# Mutating a nanobody against an actinomycete anti-sigma factor antagonist

The target, an anti-sigma factor antagonist from Actinomycetes: MTAIENADRPGRLSFAHHVVDGIRVVTMRGEIDHDVKDLFEEALLTGGDGAPPPRIVVDLGGVTFMDSSGINVLVAAHRRVSGERGWLRIAAAQESVLRVLQLVGVDTFIPCHPAIEQALSG

The starting nanobody (VHH): QVQLVESGGGLVQAGGSLRLSCAASGFTDSIFAMAWFRRAPGKEREFVAAIILEDGTPFYTDSVKGRFTISRDHAKNTVSLQMNSLRPEDTAVYYCATLDSGTGEIYWGQGTRVTVSA

Here is the predicted structure of the unmutated complex.
């Protein structure tokens, strides 16, 4: 199955996911702000289809913008999956988004990798 | 001509407190977040704390949680770092940093020295 998109909404975010060796890879495209924060959170937390502990790679390669809403979702998701003895990792963040994550120190507790393959191998 | 001016550094005994301040000026767009980083002698610059200016959400590195508090001043794009229960390991040059919402660039201050004596 291909990616699911919300063609009838004025949306700025779309996502798809797949599983690689028990790891859920969530691929995001667009802009992440408060208008889409619930969609972003749902994409990360509700689509669980693996056995515990949850292991998630968030592919931000198609994300061109992220504000405080997106950062808060990432932090909340990290706390949730860590509490379940899992992990959440970021892959392929574009320079502008990576700078945001680095400035606010999210990269000190959510690993940020330049590519999905590196995020999968940890 | 973005400028960041840090103040409040100095010499303090272990267990003491200092309050650092940083004021940002000269930006054309809003500032998304302001942060403090530090560089100890012989070490790389490391993240200490940050605050998102829009909503006041703070972030801290683990070694300072419970001891340091970052806050925003509602005037003049100014943030403060209240540093309590200081330890010799906190000795460093502390740098203020900002992210310009429009350019996506990070801007750095000149740094303010904090020395914590045993």
């Amino acid at each position: 199955m291909t990616a699911i998109e919300n063609a009838d909404r004025p949306g700025r975010l779309s996502f798809a996911h797949h599983v690689v060796d028990g790891i859920r890879v969530v691929t995001m495209r667009g802009e992440i702000d408060h208008d889409v924060k619930d969609l972003f959170e749902e994409a990360l937390l509700t689509g669980g289809d693996g056995a515990p502990p949850p292991r998630i790679v968030v592919d931000l390669g198609g994300v061109t913008f992220m504000d405080s809403s997106g950062i808060n979702v990432l932090v909340a998701a990290h706390r949730r999956v860590s509490g379940e003895r899992g992990w959440l990792r970021i892959a392929a963040a574009q320079e502008s988004v990576l700078r945001v994550l680095q400035l606010v120190g999210v990269d000190t507790f959510i690993p940020c990798h330049p590519a999905i393959e590196q995020a999968l191998s940890g | 001509q973005v400028q960041l001016v840090e103040s409040g550094g100095g010499l303090v005994q272990a267990g003491g407190s200092l309050r650092l301040s940083c004021a940002a000026s000269g930006f054309t767009d809003s500032i998304f977040a302001m942060a403090w980083f530090r560089r100890a002698p012989g070490k790389e610059r490391e993240f200490v704390a940050a605050i998102i200016l829009e909503d006041g959400t703070p972030f801290y590195t683990d070694s300072v949680k419970g001891r340091f508090t970052i806050s925003r001043d509602h005037a003049k794009n100014t943030v403060s770092l209240q540093m309590n229960s200081l330890r010799p390991e906190d000795t460093a040059v502390y740098y203020c940093a900002t992210l310009d919402s429009g350019t996506g660039e990070i801007y750095w201050g000149q740094g303010t020295r904090v020395t914590v004596s045993a």

The site lay mostly on two helical stretches of the target, one carrying Ser68, Ile71, Asn72 and Val75, the other Ser96, Arg99, Val100, Leu103 and Val104. Phe65 and Asp67 sat in a loop just ahead of the first. The starting binder met this surface with all three CDRs and its framework residue Phe47. Numbering is sequential along each chain and follows no antibody scheme.

Every structure and change in binding described here was computed, and none was measured.

## CDR3 and the target's Arg99

What I106A did to predicted binding was leave it about as it was. Ile106 in CDR3 had rested against the target's Arg99, whereas alanine found no lasting partner, and the salt bridge from binder Glu105 to Arg99 also went. Meanwhile the binder's Asp55 switched its hydrogen bond from target Ser68 to Asn72, its Glu54 took over Ser68, and its Phe59 reached Val75. Those gains may have offset the losses. The starting sequence remained the working design.

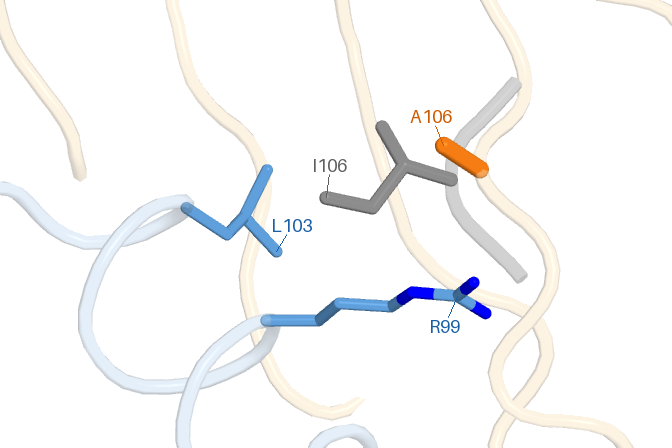
I106A near target Arg99 and Leu103, with the old side chain in gray, the new one in orange and target residues in blue. Only one of the repeated predictions is pictured each time, with dashes for its possible hydrogen bonds; the text goes by what most predictions agree on, which may be fewer bonds.

Relative to the working design, S101K seemed in the model to favor complex formation. Neither serine nor lysine at this CDR3 position held a steady contact with the target, and the hydrogen bond from binder Asp55 to target Ser68 was lost, so the contacts did not explain the gain. S101K was carried forward.

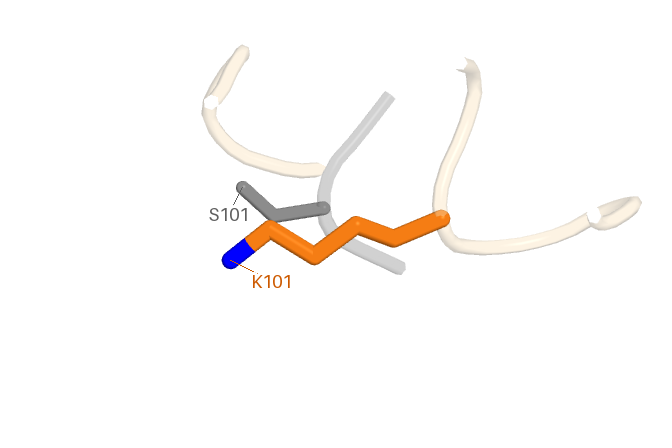
S101K, with no target residue near enough to be drawn.

Carrying E105D and I106V, the nanobody was predicted to be a weaker binder than the working design. Glu105 had by now only grazed the target's Arg99, and aspartate made a salt bridge to it. Valine, however, gave up Ile106's packing on Arg99 and merely brushed target Leu103, against which binder Leu99 now settled. The lost packing may have outweighed the new charge pair, but the two mutations could not be separated. Neither was kept.

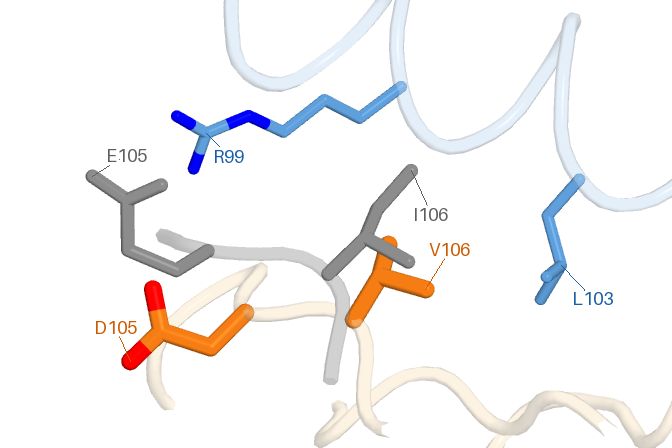
E105D and I106V beside target Arg99 and Leu103.

## CDR1 and CDR2 against the helices

From what the model said, F59Y with T98S likely diminished binding. Phe59 in CDR2 had lain across the target's Ile71, Val75 and Val104. Tyrosine added a hydrogen bond to target Asn72 but let go of Val75, while position 98 in CDR3 only skimmed target Leu103 with either side chain. Elsewhere, binder Phe32 left target Ser68, binder Asp55 bonded to it, and CDR3 packed more on Leu103. New hydrogen bonds need not pay off, since polar groups must shed water to make them. The pair was dropped.

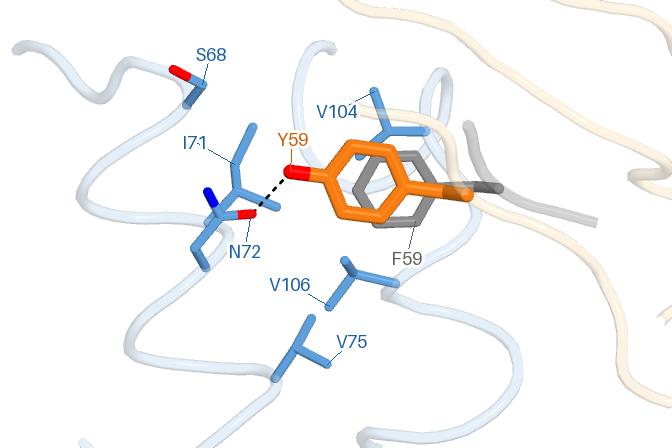
F59Y among target Ser68, Ile71, Asn72, Val75, Val104 and Val106.

Modelled engagement of the target by the F32L and G104A mutant waned. Phe32 in CDR1 had spanned the target's Asp67, Ser68, Ile71 and Val100, and leucine here kept only Val100. In CDR3, the backbone hydrogen bond from Gly104 to target Arg99 gave way to glancing contact with Ser96 and Arg99. Either loss could have been responsible, and the working design stayed as it was.

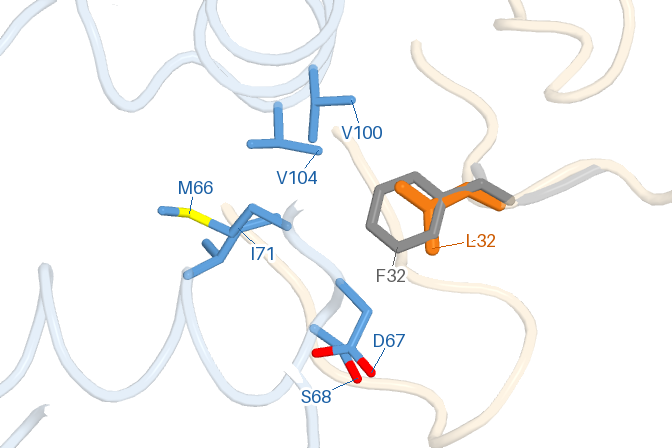
F32L with target residues including Asp67, Ser68, Ile71 and Val100.

What A50Y did to predicted binding was weaken it greatly. Ala50 in CDR2 had sat directly against the target's Val104. The mutant could not be placed on the target with confidence, so there were no new contacts to read. A reasonable inference is that a space fitted to a methyl group had no room for an aromatic ring. Alanine stayed.

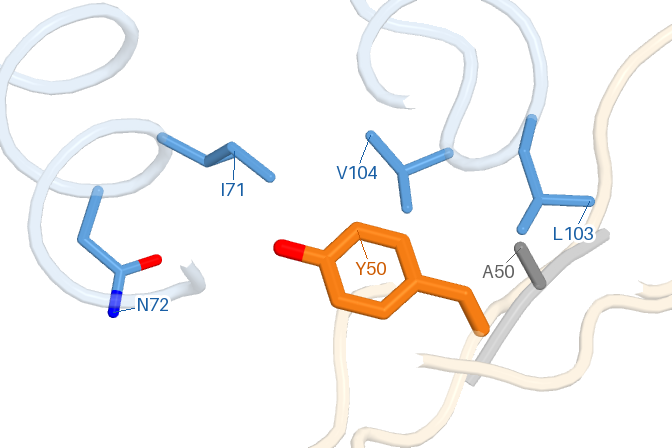
A50Y with target Ile71, Asn72, Leu103 and Val104.

Compared with the working design, F59G seemed to strongly disfavor the computed complex. Glycine kept none of the ring's contacts with target Ile71, Val75 and Val104, although binder Ile52 picked up Ile71. Removing the side chain probably left this hydrophobic patch poorly covered, and may also have loosened the CDR2 backbone. Phe59 was retained.

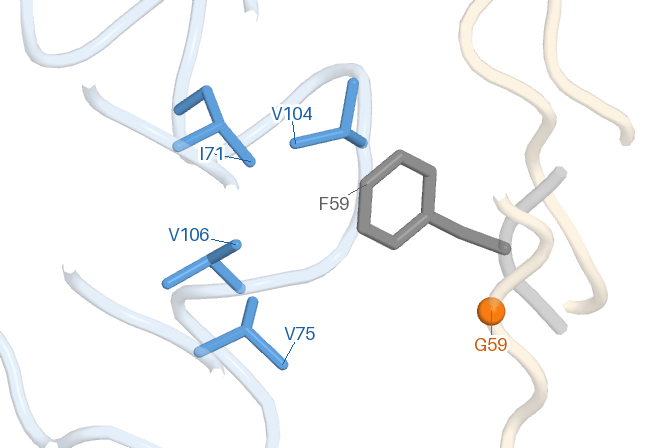
F59G facing target Ile71, Val75, Val104 and Val106.

With F32H and F59A, the nanobody was expected to bind far more weakly than the working design. The two phenylalanines had shared the target's Ile71, with Phe32 extending to Val100 and Phe59 to Val75 and Val104. No reliable bound arrangement emerged for the mutant. Making one ring more polar and removing the other plausibly cost too much hydrophobic contact, though each mutation's share was unknown. Both were discarded.

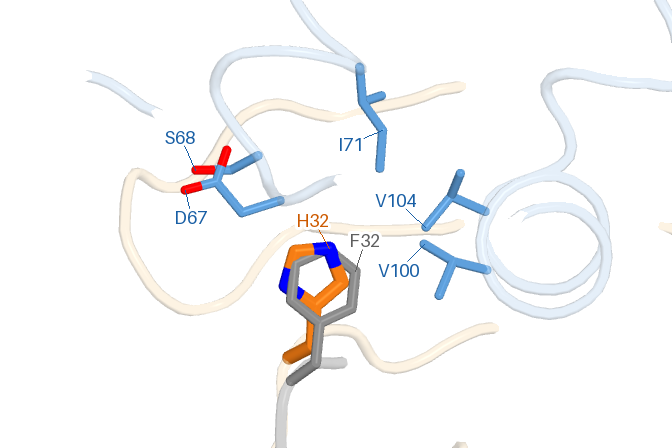
F32H with target Asp67, Ser68, Ile71, Val100 and Val104.

## Around the target's Arg99, Val100 and Ser68

According to the model, T98H with E105Y likely diminished binding by a wide margin. Tyr105 lay against the target's Arg99, which glutamate had hardly reached, and binder Ile106 gained contact with target Leu103. His98, like threonine, stayed at the fringe of Leu103. These contacts did not account for the drop, and neither CDR3 mutation was adopted.

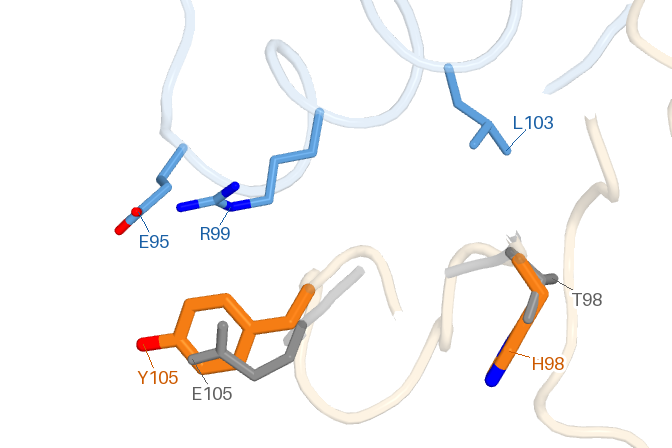
T98H and E105Y near target Glu95, Arg99 and Leu103.

Predicted engagement of the target by the F32Y mutant weakened. Of the target residues that Phe32 had covered, tyrosine held Val100 and lost Asp67, Ser68 and Ile71. The only chemical difference was a hydroxyl, which suggested that extra polarity or length sat poorly in this spot. The mutation was not kept.

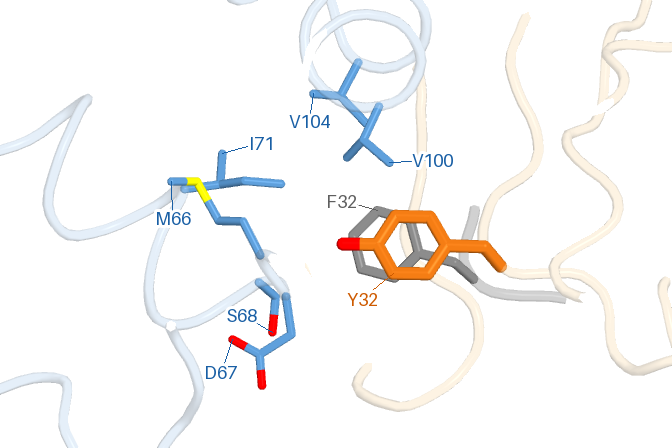
F32Y with target residues including Asp67, Ser68, Ile71 and Val100.

The computed effect of E105S was to leave binding much as it was. Serine lost glutamate's faint contact with the target's Arg99, and the backbone hydrogen bond from binder Gly104 to that arginine disappeared too. Neither interaction appeared to be worth much, as is common for polar contacts open to water. The working design kept Glu105.

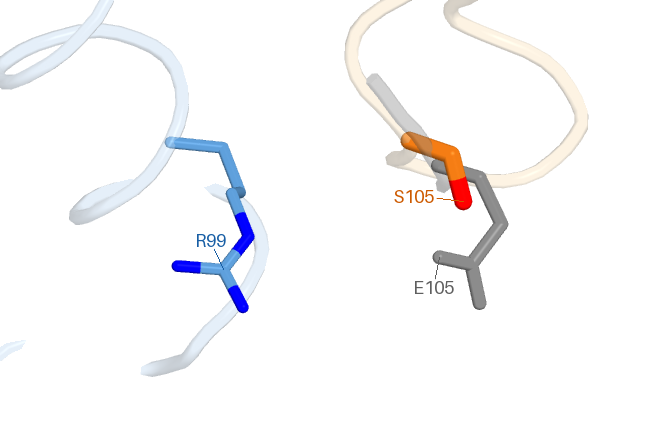
E105S next to target Arg99.

Relative to the working design, F32L together with I52L was predicted to favor complex formation. Leu32 kept the target's Asp67, Ser68 and Val100 but released Ile71. In CDR2, Leu52 held Ser68 as isoleucine had and also reached Ile71, while binder Ile106 added target Leu103.

F32L had been part of a losing pair with G104A, where Leu32 touched only Val100. One reading is that Leu52 filled in where the smaller residue 32 withdrew, but neither mutation was tried alone. Both joined S101K in the working design.

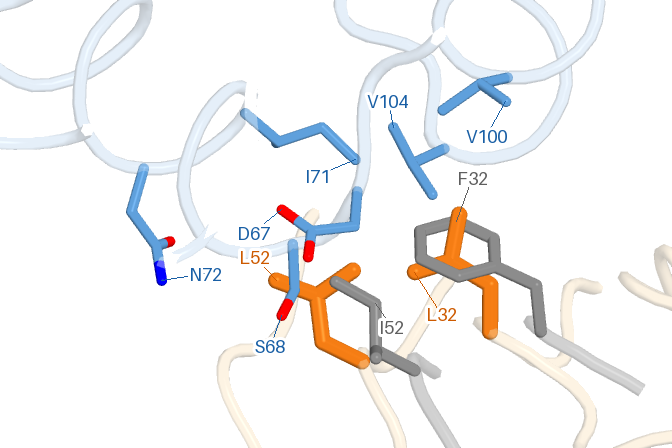
F32L and I52L among target Asp67, Ser68, Ile71, Asn72, Val100 and Val104.

## The CDR3 loop and its neighbors

Carrying G102R, the nanobody was probably a stronger binder than the working design, going by the prediction. Gly102 had made no stable contact, and arginine only brushed the target's Phe65 and Ser96. Around it, binder Lys101 came to rest on Phe65 and binder Leu99 on target Leu103. In exchange, the binder lost Leu32's contact with Ser68, Ile106's with Leu103 and Gly104's hydrogen bond to Arg99. The benefit may have come indirectly, through a reshaped loop. G102R was carried forward.

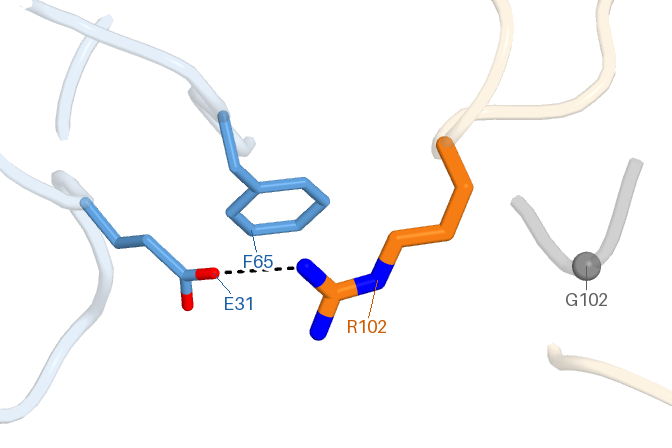
G102R near target Glu31 and Phe65, with the old binder laid onto the new pose.

From what the model said, L32K likely diminished binding severely. Leucine had rested on the target's Asp67 and Val100, while lysine held on to nothing, despite the opposite charge of Asp67. The losses spread, as binder Leu52, Phe59 and Ile106 came away from target Ile71, Phe109 and Arg99, respectively. A charge was presumably too costly to bury beside Val100, and Leu32 stayed.

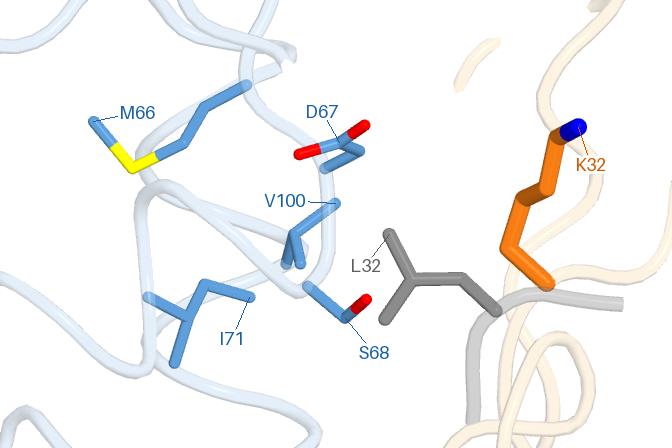
L32K with target Met66, Asp67, Ser68, Ile71 and Val100.

Computed engagement of the target by the T98Y mutant fell sharply. Threonine's marginal contact with target Leu103 vanished, and binder Lys101 left target Phe65. The binder did gain contacts, from Phe59 to Val106, Gly104 to Arg99 and Ile106 to Leu103. As the mutant containing T98H had also fared very badly, a ring at the base of CDR3 may have disturbed the loop. Thr98 was retained.

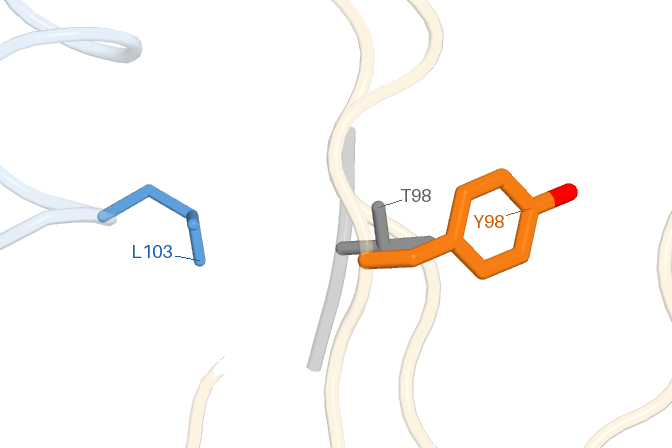
T98Y near target Leu103.

T57Q left predicted binding essentially where it was. Thr57 in CDR2 had just reached the target's Asn72, and the longer glutamine lightly touched both Asn72 and Arg79. The position seemed to lie on the rim, where swapping one neutral polar side chain for another mattered little. The working design was unchanged.

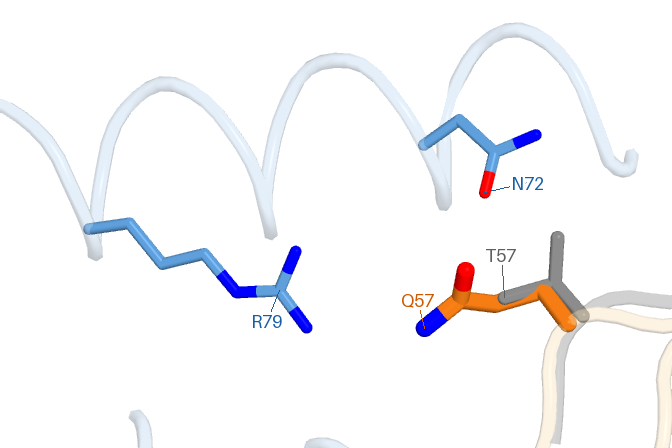
T57Q beside target Asn72 and Arg79.

Set against the working design, R102V seemed to disfavor the modelled complex. Valine lost arginine's light contacts with target Phe65 and Ser96, and binder Leu99, Lys101 and Ile106 parted from target Leu103, Phe65 and Arg99, respectively. The binder's Gly104 regained its hydrogen bond, and its Phe59 reached target Val106. Much of this reversed the changes seen with G102R, supporting the idea that arginine helped position its neighbors. Arg102 stayed.

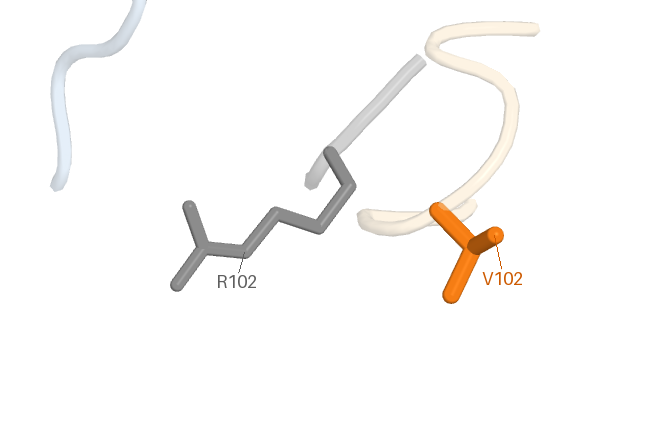
R102V, with the old binder laid onto the new pose and no target residue close enough to be drawn.

With A33I and K101M, the nanobody was predicted to be a much weaker binder than the working design. Ile33 in CDR1 pressed on the target's Leu103 and Val104, which alanine had scarcely met. Met101 abandoned target Phe65 for Asp67 and Val100, and binder Leu32 lost Asp67. Binder Phe47 gained Leu103, and Gly104 bonded to target Arg99 again. Crowding at the center or a displaced CDR3 could have outweighed the added contacts, but the pair did not show which. Neither was kept.

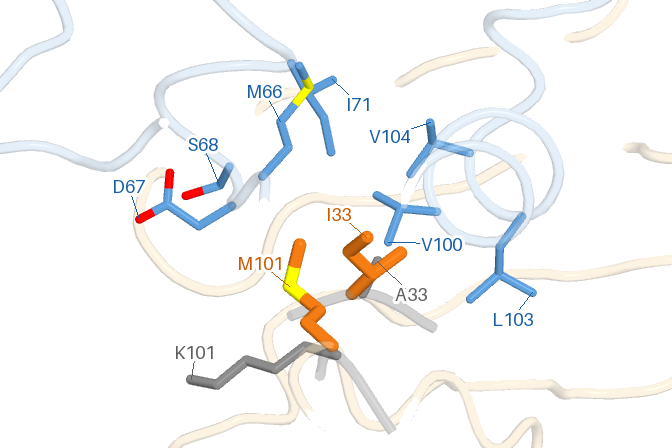
A33I and K101M with target residues including Asp67, Val100, Leu103 and Val104.

Expected engagement of the target by the T103L mutant waned. The binder's Thr103 had made slight contact with target Ser96, and leucine had no settled partner. Binder Leu52 and Leu99 lost target Ile71 and Leu103, although binder Leu32 recovered Ser68. The larger hydrophobic side chain apparently found nothing to bury against and may have shifted the binder. It was not adopted.

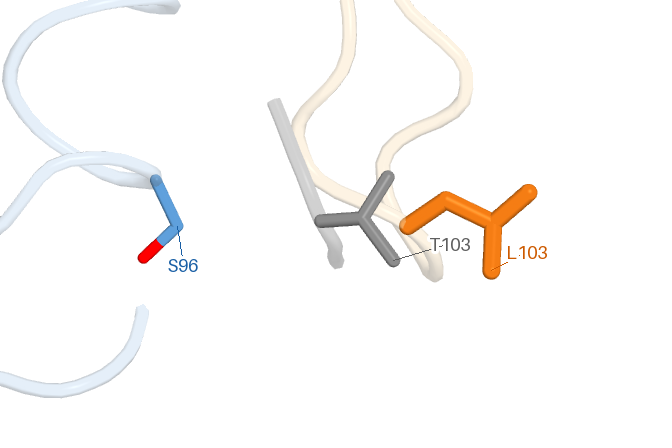
T103L near target Ser96.

## The interface as a whole

The best design carried F32L, I52L, S101K and G102R. It was predicted to bind far better than the starting nanobody, and its interface was modelled with confidence.

Its sequence: QVQLVESGGGLVQAGGSLRLSCAASGFTDSILAMAWFRRAPGKEREFVAAILLEDGTPFYTDSVKGRFTISRDHAKNTVSLQMNSLRPEDTAVYYCATLDKRTGEIYWGQGTRVTVSA

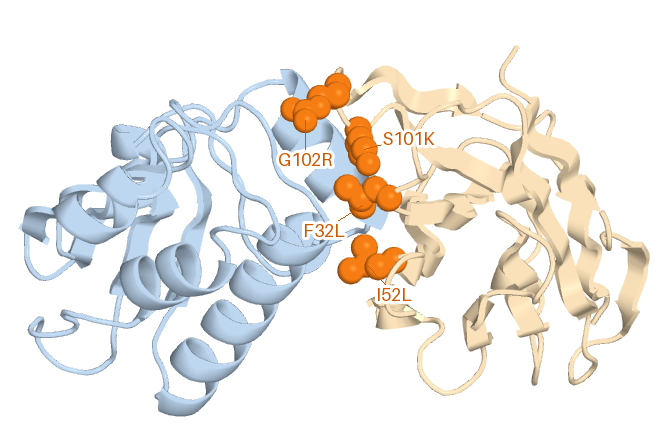
The final complex, with the target in pale blue, the binder in pale orange and the side chains that differ from the start as orange spheres.

The predictions favored a closely fitted hydrophobic center. The binder's Phe59 covered target Ile71, Val75, Val104 and Phe109, and its small Ala50 sat on Val104. Binder Ala35, Phe37 and Leu99 gathered around target Leu103, with binder Phe47 over Val104, Gly105 and Thr108. Binder position 32 did best with a nonpolar side chain against target Val100, with leucine favored when paired with Leu52 on Ser68 and Ile71.

Polar residues suited the edges. Binder Glu54 and Asp55 hydrogen-bonded to target Ser68 and Asn72, and the predictions preferred long, basic side chains at binder positions 101 and 102, near target Phe65, although neither formed a salt bridge. Binder positions 57, 105 and 106 each tolerated the one substitution tried there alone.

The predictions argued against lysine or tyrosine at binder position 32, tyrosine at 50 or 98, removal of the ring at 59, and the hydrophobic replacements tried at 102 and 103. Extra contacts alone were a poor guide, since several mutants gained a hydrogen bond, a salt bridge or more packing and were still expected to bind less well.